# Nanobody mutations at the interface with PstB

The target is the phosphate import ATP-binding protein PstB from the Streptococcus dysgalactiae group.

Target sequence: MEILTLSHYQLEVGGNLLLSINQLHLHQGDKVFLIGDNGSGKTSFLQTLIGERRSYQGQLSLHSDVAYLPQLQAAQNQSGGEKVMASLKVLFQKNASLLILDEPSSHLDKANQKWLIHQLKRYRGTLLVVSHDRYLMNQIAQQIWAIEKQDIKVYQGNYDAYRQVKELEMQKQLLKRLTISVR

Starting nanobody, numbered sequentially like the target: EVQLLESGGGLVQPGGSLRLSCAASGRTSDISSMGWFRQAPGKGREFVATIRWRGDNTYYGDSVKGRFTISRDNSKNTAYLQMNSLRAEDTAVYYCAALGGFFVISRRPSSYDYWGQGTQVTVSS

The two are predicted to dock like this:
């Protein structure tokens, strides 16, 4: 079942086009990690999904309840890791149909990261995670959504599978450039 | 803790209008969305409308779409439900509710952390 559909979606922030996506789908039960360079529009994209930002054109259709963990910074009264762990425990108890997590492992030690992986493996709903944590992606991801040239390219598999595809693409581009240079 | 207080309920003729208000107090910075549910006698709580507390997105139940409008005034920590073209089947106790945890969008009553006491709306000829 499709729970999120984007059609001819364009995201502008401060007059700058960050994303232009012709078609993108999220299905019930998908485990997706979104990756991209800083400033590529990851947070702004999540904000449109959760109804916090309306600066987009095109169609965005979402048919699910949503629980959202924003990217947390160190709290004045407790460490960043303790705050993230407390938030995650509450979040998983809510049993949402769609979990959107922004950098959930960035302040966690190894024991807490193992706990997070265990919870995510048991979670039956739909998952969309922004993360730089390659180990987490390899343990959980079924798809990688990569922001490339203002589009989101969908890669099946975990981070290692994504990297293999990207390495082959880079080798093909290098060979193409060398062929042009010899001519 | 968030406390919610509804007002504006009452008796109205079919085709009439009412405006409900819900004032929030306490730790209102934790509110992610605020909305309305209704309960007719012998029935469960039905989703009516919700509004994101930051941003402009609104969500409506199918039975009220086009007739009801939800809005907010964050300077007063208040949500409003404008109910137009009222029908007998709109008769219910209307409850204000707020998402204060990590849920940002939900139509399920069980997802809402805070509830008002309810205000009666009666549509009667």
């Amino acid at each position: 079942m499709e729970i999120l559909t984007l059609s001819h979606y364009q995201l502008e922030v401060g007059g700058n086009l960050l994303l232009s996506i012709n078609q993108l789908h999220l299905h019930q039960g998908d485990k997706v990690f979104l990756i991209g360079d800083n400033g590529s529009g990851k947070t702004s994209f999540l904000q449109t999904l959760i109804g916090e930002r309306r600066s987009y054109q095109g169609q965005l259709s979402l048919h699910s309840d949503v629980a959202y963990l924003p990217q947390l910074q160190a709290a004045q009264n407790q460490s960043g890791g303790e705050k993230v762990m407390a938030s995650l425990k509450v979040l998983f108890q809510k049993n949402a149909s769609l979990l959107i997590l922004d950098e959930p492992s960035s302040h966690l030690d190894k024991a807490n990261q193992k706990w997070l992986i265990h919870q995510l493996k048991r979670y039956r709903g739909t998952l969309l995670v922004v993360s730089h944590d390659r180990y987490l992606m390899n343990q959980i991801a079924q798809q990688i959504w990569a922001i490339e040239k203002q589009d989101i390219k969908v890669y099946q598999g975990n981070y290692d599978a994504y990297r293999q595809v990207k390495e082959l693409e880079m080798q093909k581009q290098l060979l193409k450039r060398l062929t042009i240079s010899v001519r | 803790e968030v406390q919610l207080l509804e007002s504006g309920g009452g008796l109205v003729q079919p085709g009439g209008s009412l405006r409900l208000s819900c004032a929030a107090s306490g730790r209102t910075s934790d509110i992610s969305s605020m909305g309305w549910f209704r309960q007719a006698p012998g029935k469960g709580r039905e989703f009516v409308a919700t509004i994101r507390w930051r941003g402009d997105n609104t969500y409506y139940g199918d039975s009220v779409k086009g007739r009801f409008t939800i809005s907010r005034d964050n300077s007063k920590n208040t949500a409003y439900l404008q109910m137009n073209s009222l029908r007998a089947e709109d008769t219910a106790v209307y409850y204000c509710a707020a998402l204060g945890g990590f849920f940002v969008i939900s139509r399920r009553p069980s997802s809402y952390d805070y509830w008002g006491q309810g205000t009666q709306v009666t549509v009667s000829s």

All structures and binding effects described here are computed predictions, and none has been measured.

## The CDR3 strand and the CDR2 turn

When V104I/R108K is put into the binder's CDR3, predicted affinity falls, so the starting design remains the current lead. I104 keeps the backbone hydrogen bond to target V66 and the packing on Y68, but loses valine's side-chain contacts with I50 and V66. K108 preserves the salt bridge to target D65, while CDR2 loses contacts with target G51 and R54. Neither mutation can be blamed alone.

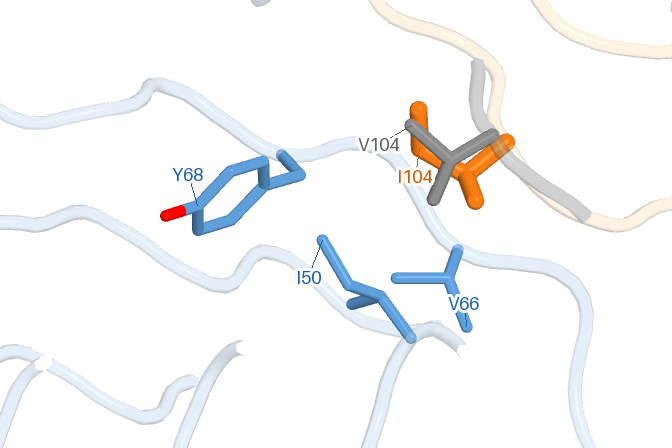
V104I beside target I50, V66 and Y68, with the old side chain in gray, the new one in orange and target residues in blue. Here and below, any dashes link polar atoms that lie close in one sampled model; only those that persist from model to model count as bonds in the text.

The modeled complex suggests that N57A, in CDR2, tightens binding, and it becomes the current lead. Asparagine lies against target G51 and R54, whereas alanine touches only G51. Binder D56 also exchanges a backbone hydrogen bond to target R54 for a salt bridge. A smaller side chain may let the loop settle more comfortably.

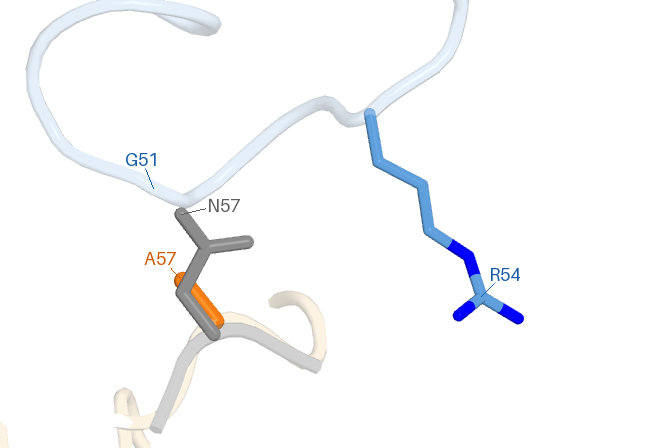
N57A with target G51 and R54.

For D56G/F103L, the computed change in binding is a gain, and both mutations are carried forward. Glycine gives up the salt bridge and packing with target R54, but neighboring binder G55 gains a backbone hydrogen bond to that arginine. In CDR3, F103 rests on target V66, K94 and A96, and the smaller leucine on A67 and K94. The credit cannot be divided, but the salt bridge appears dispensable.

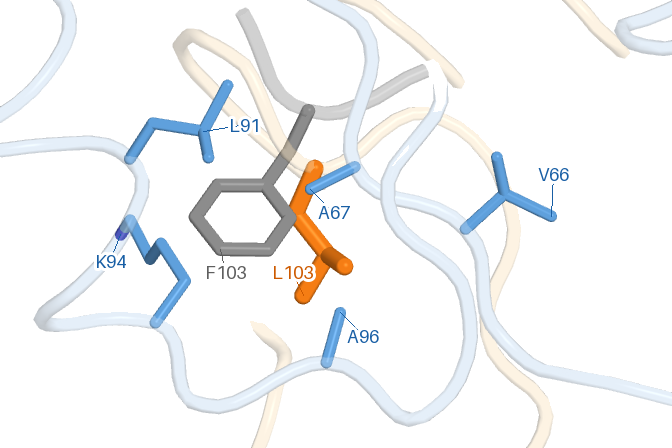
F103L with target V66, A67, L91, K94 and A96.

G55A/V104I is expected to lower affinity sharply and is discarded. A55 keeps the backbone hydrogen bond to target R54 and adds contact with E52, while I104 reproduces all of valine's contacts with target I50, V66 and Y68. The contacts do not explain the loss, although both mutations add bulk where there may be little room.

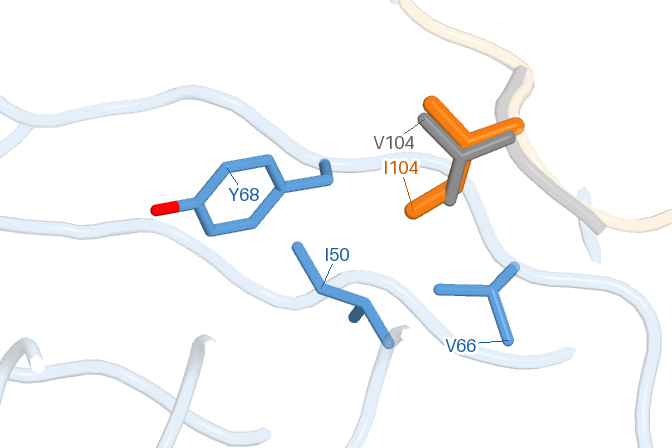
V104I with target I50, V66 and Y68.

## Contacts around target I50 and G51

After I105L, predicted affinity is about the same, and the current lead keeps its isoleucine. Leucine retains both the packing and the backbone hydrogen bond with target V66, but no longer reaches I50. That contact therefore seems less important than the pairing of the two backbones.

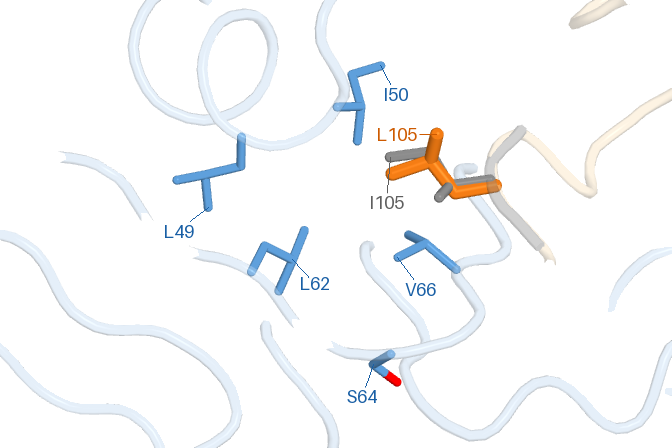
I105L with target L49, I50, L62, S64 and V66.

When introduced into CDR2, G55T severely impairs modeled binding and is rejected. Threonine keeps the backbone hydrogen bond to target R54, adds one to the backbone of G51, and lies against E52 and R54. Binder R108 also gains a hydrogen bond to the backbone of target N95. Since added contacts cannot account for the decline, the turn may need a backbone shape that glycine adopts easily, which would also fit the step containing G55A.

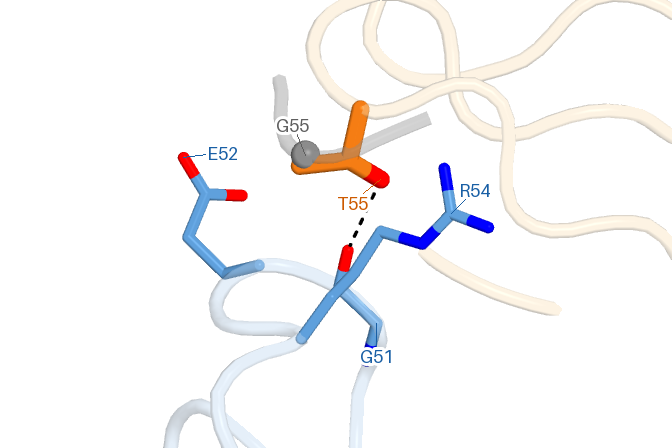
G55T with target G51, E52 and R54.

With R52Y/S106N in the binder, predicted affinity falls steeply, and the current lead stands. Binder R52 hydrogen-bonds to the backbone of target I50 and rests on I50 and G51; tyrosine contacts I50 and E52 without that bond. N106 presses on target D65, which serine only grazes, and binder R107 gains a salt bridge there. Meanwhile binder F102, V104 and I105 lose contact with target V90, Y68 and I50, respectively. The new polar contacts apparently do not repay these losses.

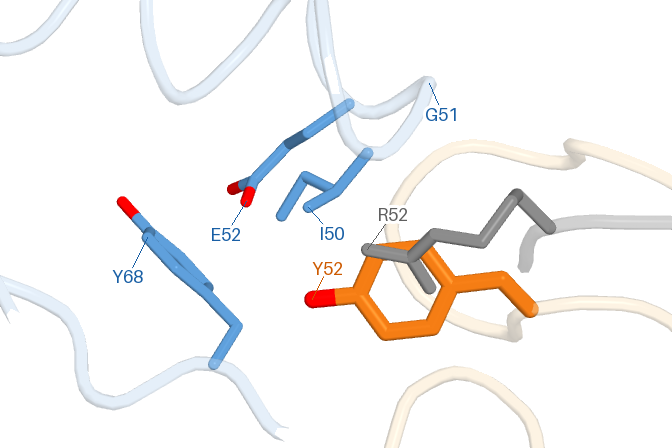
R52Y with target I50, G51, E52 and Y68.

## CDR3 between target D65 and the helix

The model indicates that F102V/S111M strengthens binding, making this variant the current lead. V102 drops phenylalanine's contact with target L69 but keeps the backbone hydrogen bond with Y68 and the packing on helix residues S87, V90 and L91. This largely nonpolar patch thus seems not to need an aromatic ring. M111 lies against target D65, which serine scarcely reaches. Either mutation, or both, could supply the gain.

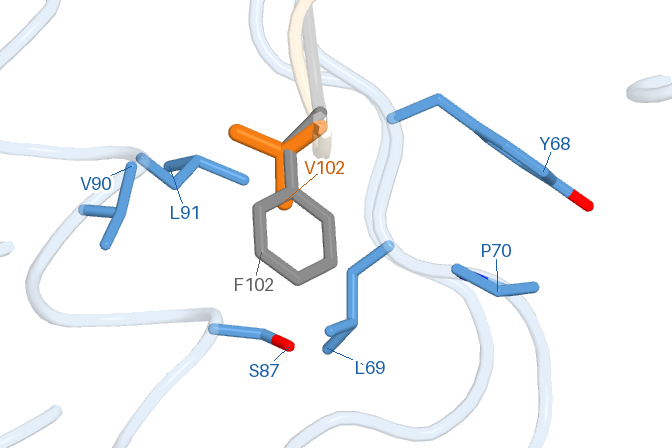
F102V with target Y68, L69, P70, S87, V90 and L91.

The computed effect of S106K is a large decrease in binding, so serine stays. In the current lead, S106 both touches target D65 and hydrogen-bonds to it. Lysine keeps only the touch and forms no salt bridge despite its complementary charge. A short hydroxyl side chain probably suits the distance to this carboxylate better than a long, flexible amine.

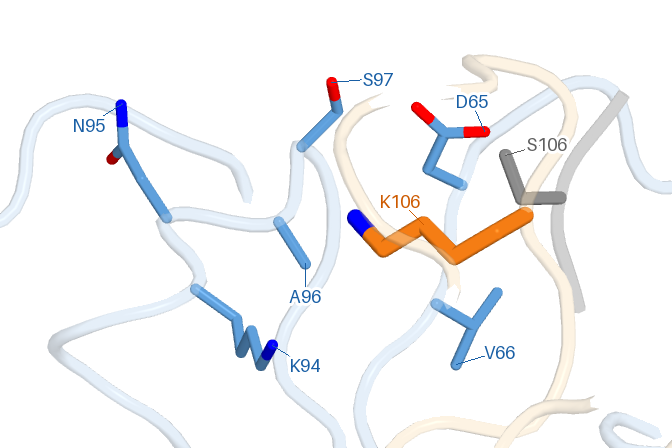
S106K with target D65, V66, K94, N95, A96 and S97.

G56L/L103F is expected to weaken binding greatly and is not retained. L56 settles on target R54, which glycine hardly contacts. The restored F103 extends beyond target A67 to V90 and K94, and binder M111 picks up target A96. Contacts only increase, leaving the loss unexplained, but the result agrees with the earlier gain from shrinking both positions together.

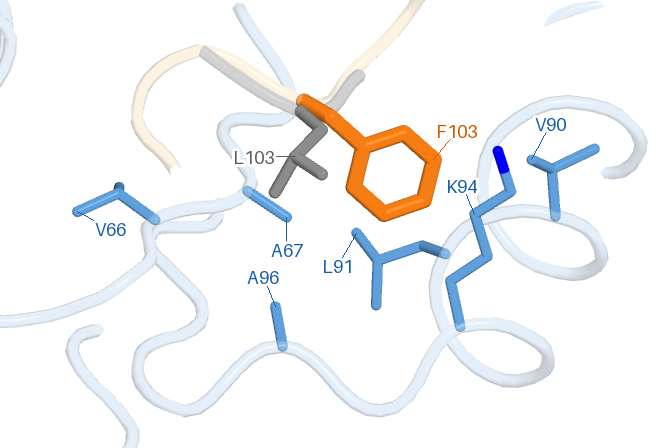
L103F with target V66, A67, V90, L91, K94 and A96.

After L103T/S106K, predicted affinity is far lower, and the current lead is unchanged. The complex cannot be modeled reliably, so it is unknown what replaces the contacts of L103 with target A67 and of S106 with D65. Because S106K is damaging by itself, this step says little about threonine at 103.

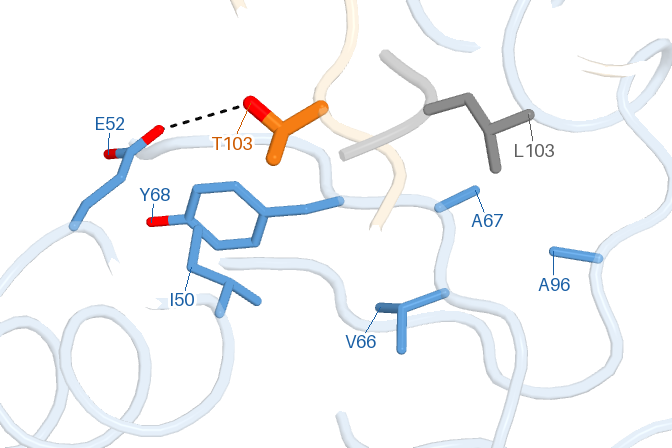
L103T with target I50, E52, V66, A67, Y68 and A96.

## CDR2 against the target loop

Introduced together, R52Y/R54N strongly impairs predicted binding and is set aside. Y52 covers target I50, G51 and E52 but again lacks the hydrogen bond to the I50 backbone. Binder R54 forms a salt bridge with target E52, whereas the shorter, neutral asparagine makes no lasting contact. Binder S106 also loses its hydrogen bond to target D65, although M111 gains contacts with target K94 and A96. The lost polar interactions are a plausible cause, but their shares are unknown.

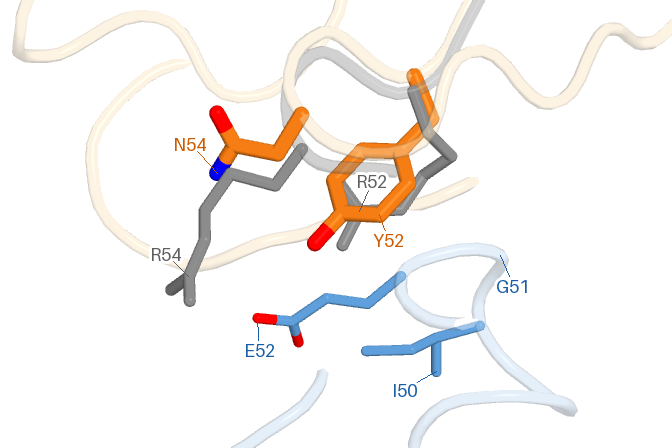
R52Y/R54N with target I50, G51 and E52.

When G56A is put into the binder, predicted affinity roughly holds, and glycine is kept. Both residues merely brush target G51 and R54. Position 56 therefore seems to accept a methyl group without profiting from it, and has no strict need for glycine.

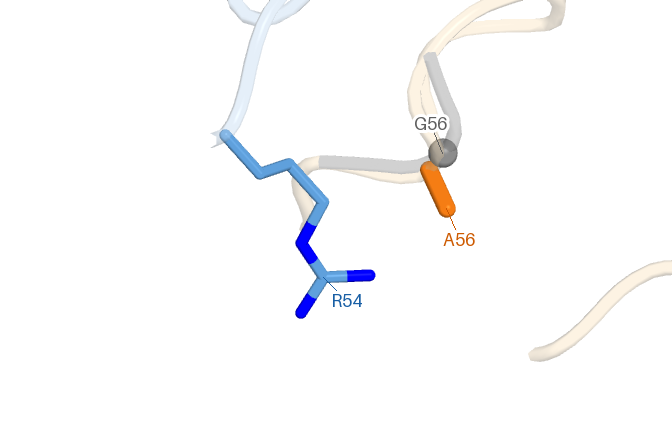
G56A with target R54.

The modeled complex suggests that A57L loosens binding, so alanine remains. Leucine touches target G51 just as alanine does, and its extra carbons find no new partner. With both asparagine and leucine faring worse than alanine, small size seems to matter more here than polarity.

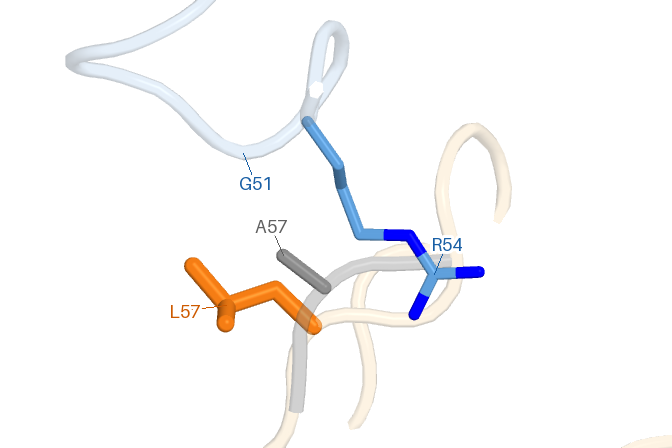
A57L with target G51 and R54.

For R52F/R108K, the computed change is a large loss of binding, and neither mutation is kept. F52 preserves the packing on target I50 and G51 but has no side-chain donor for the I50 backbone. K108 maintains the salt bridge to target D65. CDR3 also appears to slip: the backbone hydrogen bond with target Y68 passes from binder V102 to L103, and V104 leaves target I50 and gains A67. Every aromatic replacement of R52 loses the same hydrogen bond, though none is tested alone.

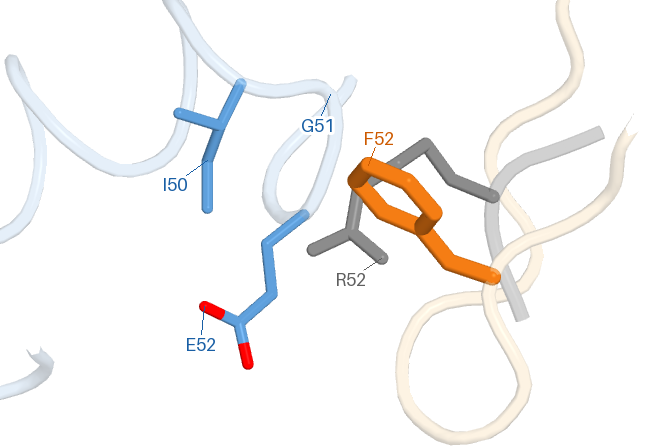
R52F with target I50, G51 and E52.

## The strand edge at target D65 and V66

R54F/I105P is expected to reduce affinity drastically and is discarded. No trustworthy binding arrangement emerges, so the explanation rests on chemistry. Phenylalanine cannot replace the salt bridge from binder R54 to target E52, and proline removes the backbone NH at a position that pairs with target V66.

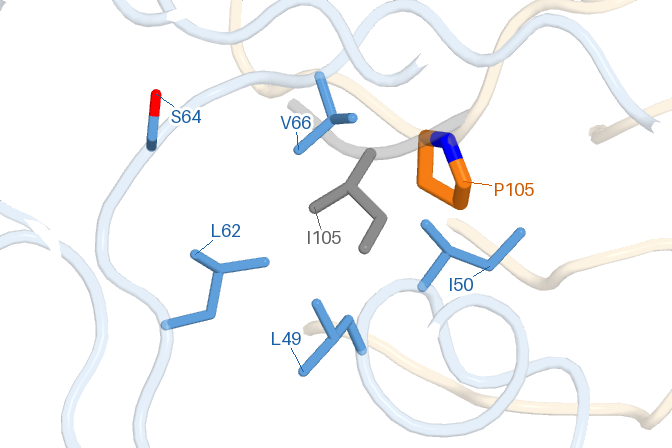
I105P with target L49, I50, L62, S64 and V66.

After I105P alone, predicted affinity is again far lower, and isoleucine stays. The placement of the binder is again uncertain, so proline suffices to cause such a loss, and R54F cannot be judged. Since leucine is tolerated here and keeps the backbone hydrogen bond with target V66, disrupted strand pairing is the likely reason.

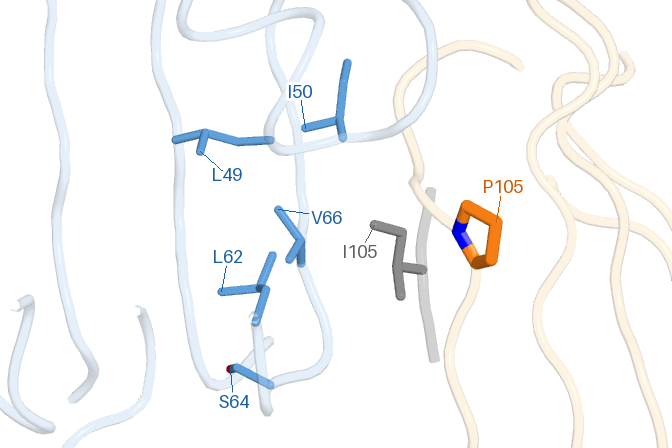
I105P with target L49, I50, L62, S64 and V66.

When introduced into CDR3, S106M greatly impairs modeled binding and is rejected. Methionine spreads across target D65, V66, A67 and A96, and binder R107, R108 and M111 gain contacts with target D65, N95 and K94, respectively. Yet serine's hydrogen bond to D65 is gone. As with lysine, a long side chain that forfeits this bond seems a poor exchange, however much surface it touches.

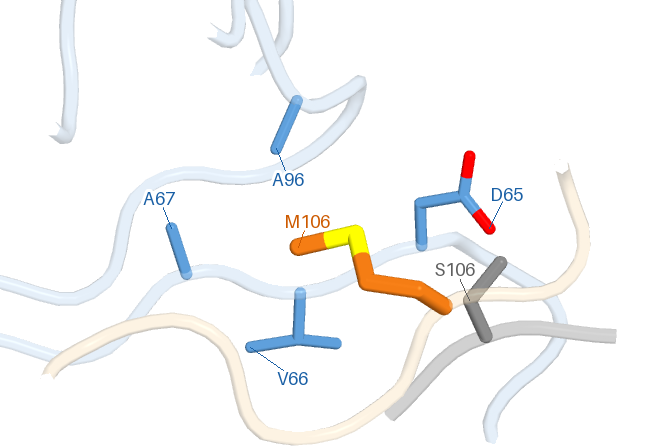
S106M with target D65, V66, A67 and A96.

## What the target wants from a binder

The best design carries D56G/N57A/F102V/F103L/S111M. It has a confidently modeled interface and is predicted to bind far better than the starting nanobody.

Final sequence: EVQLLESGGGLVQPGGSLRLSCAASGRTSDISSMGWFRQAPGKGREFVATIRWRGGATYYGDSVKGRFTISRDNSKNTAYLQMNSLRAEDTAVYYCAALGGVLVISRRPSMYDYWGQGTQVTVSS

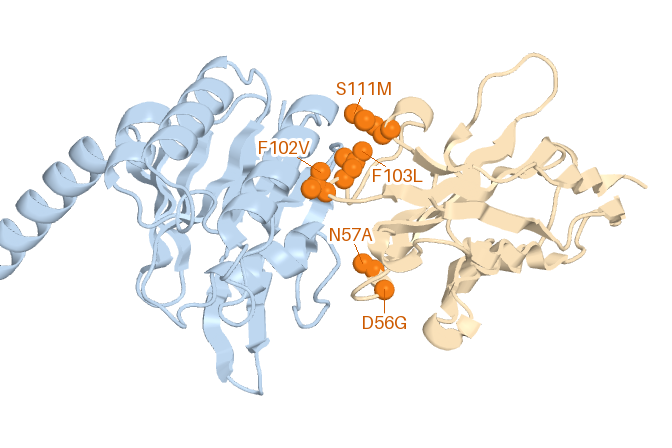
The whole final complex, with the target in pale blue, the binder in pale orange and side chains that differ from the start as orange spheres.

The predictions favor a CDR3 that pairs with the target strand, through backbone hydrogen bonds from binder 102 to target Y68 and from 104 and 105 to V66. Modest aliphatic side chains suit this stretch: valine at 102 against the helix, leucine at 103, valine at 104, and isoleucine or leucine at 105. Beside it, binder S106 hydrogen-bonds to target D65 and M111 rests on it, while binder R108 and D113 form salt bridges with target D65 and K94. The separate worth of those bridges is untested.

In CDR2, the predictions favor arginine at 52 for the target I50 backbone and at 54 for target E52, although the evidence for both comes from paired mutations. The turn that follows does best with small residues: glycine at 55, glycine or alanine at 56, and alanine at 57.

The clearest changes to avoid are proline at 105, long side chains at 106, threonine at 55 and leucine at 57. Aromatic residues at 52 and isoleucine at 104 are also suspect, though never isolated. On this surface, the predictions favor compact side chains and well-placed hydrogen bonds over added bulk, even when the bulk makes more contacts.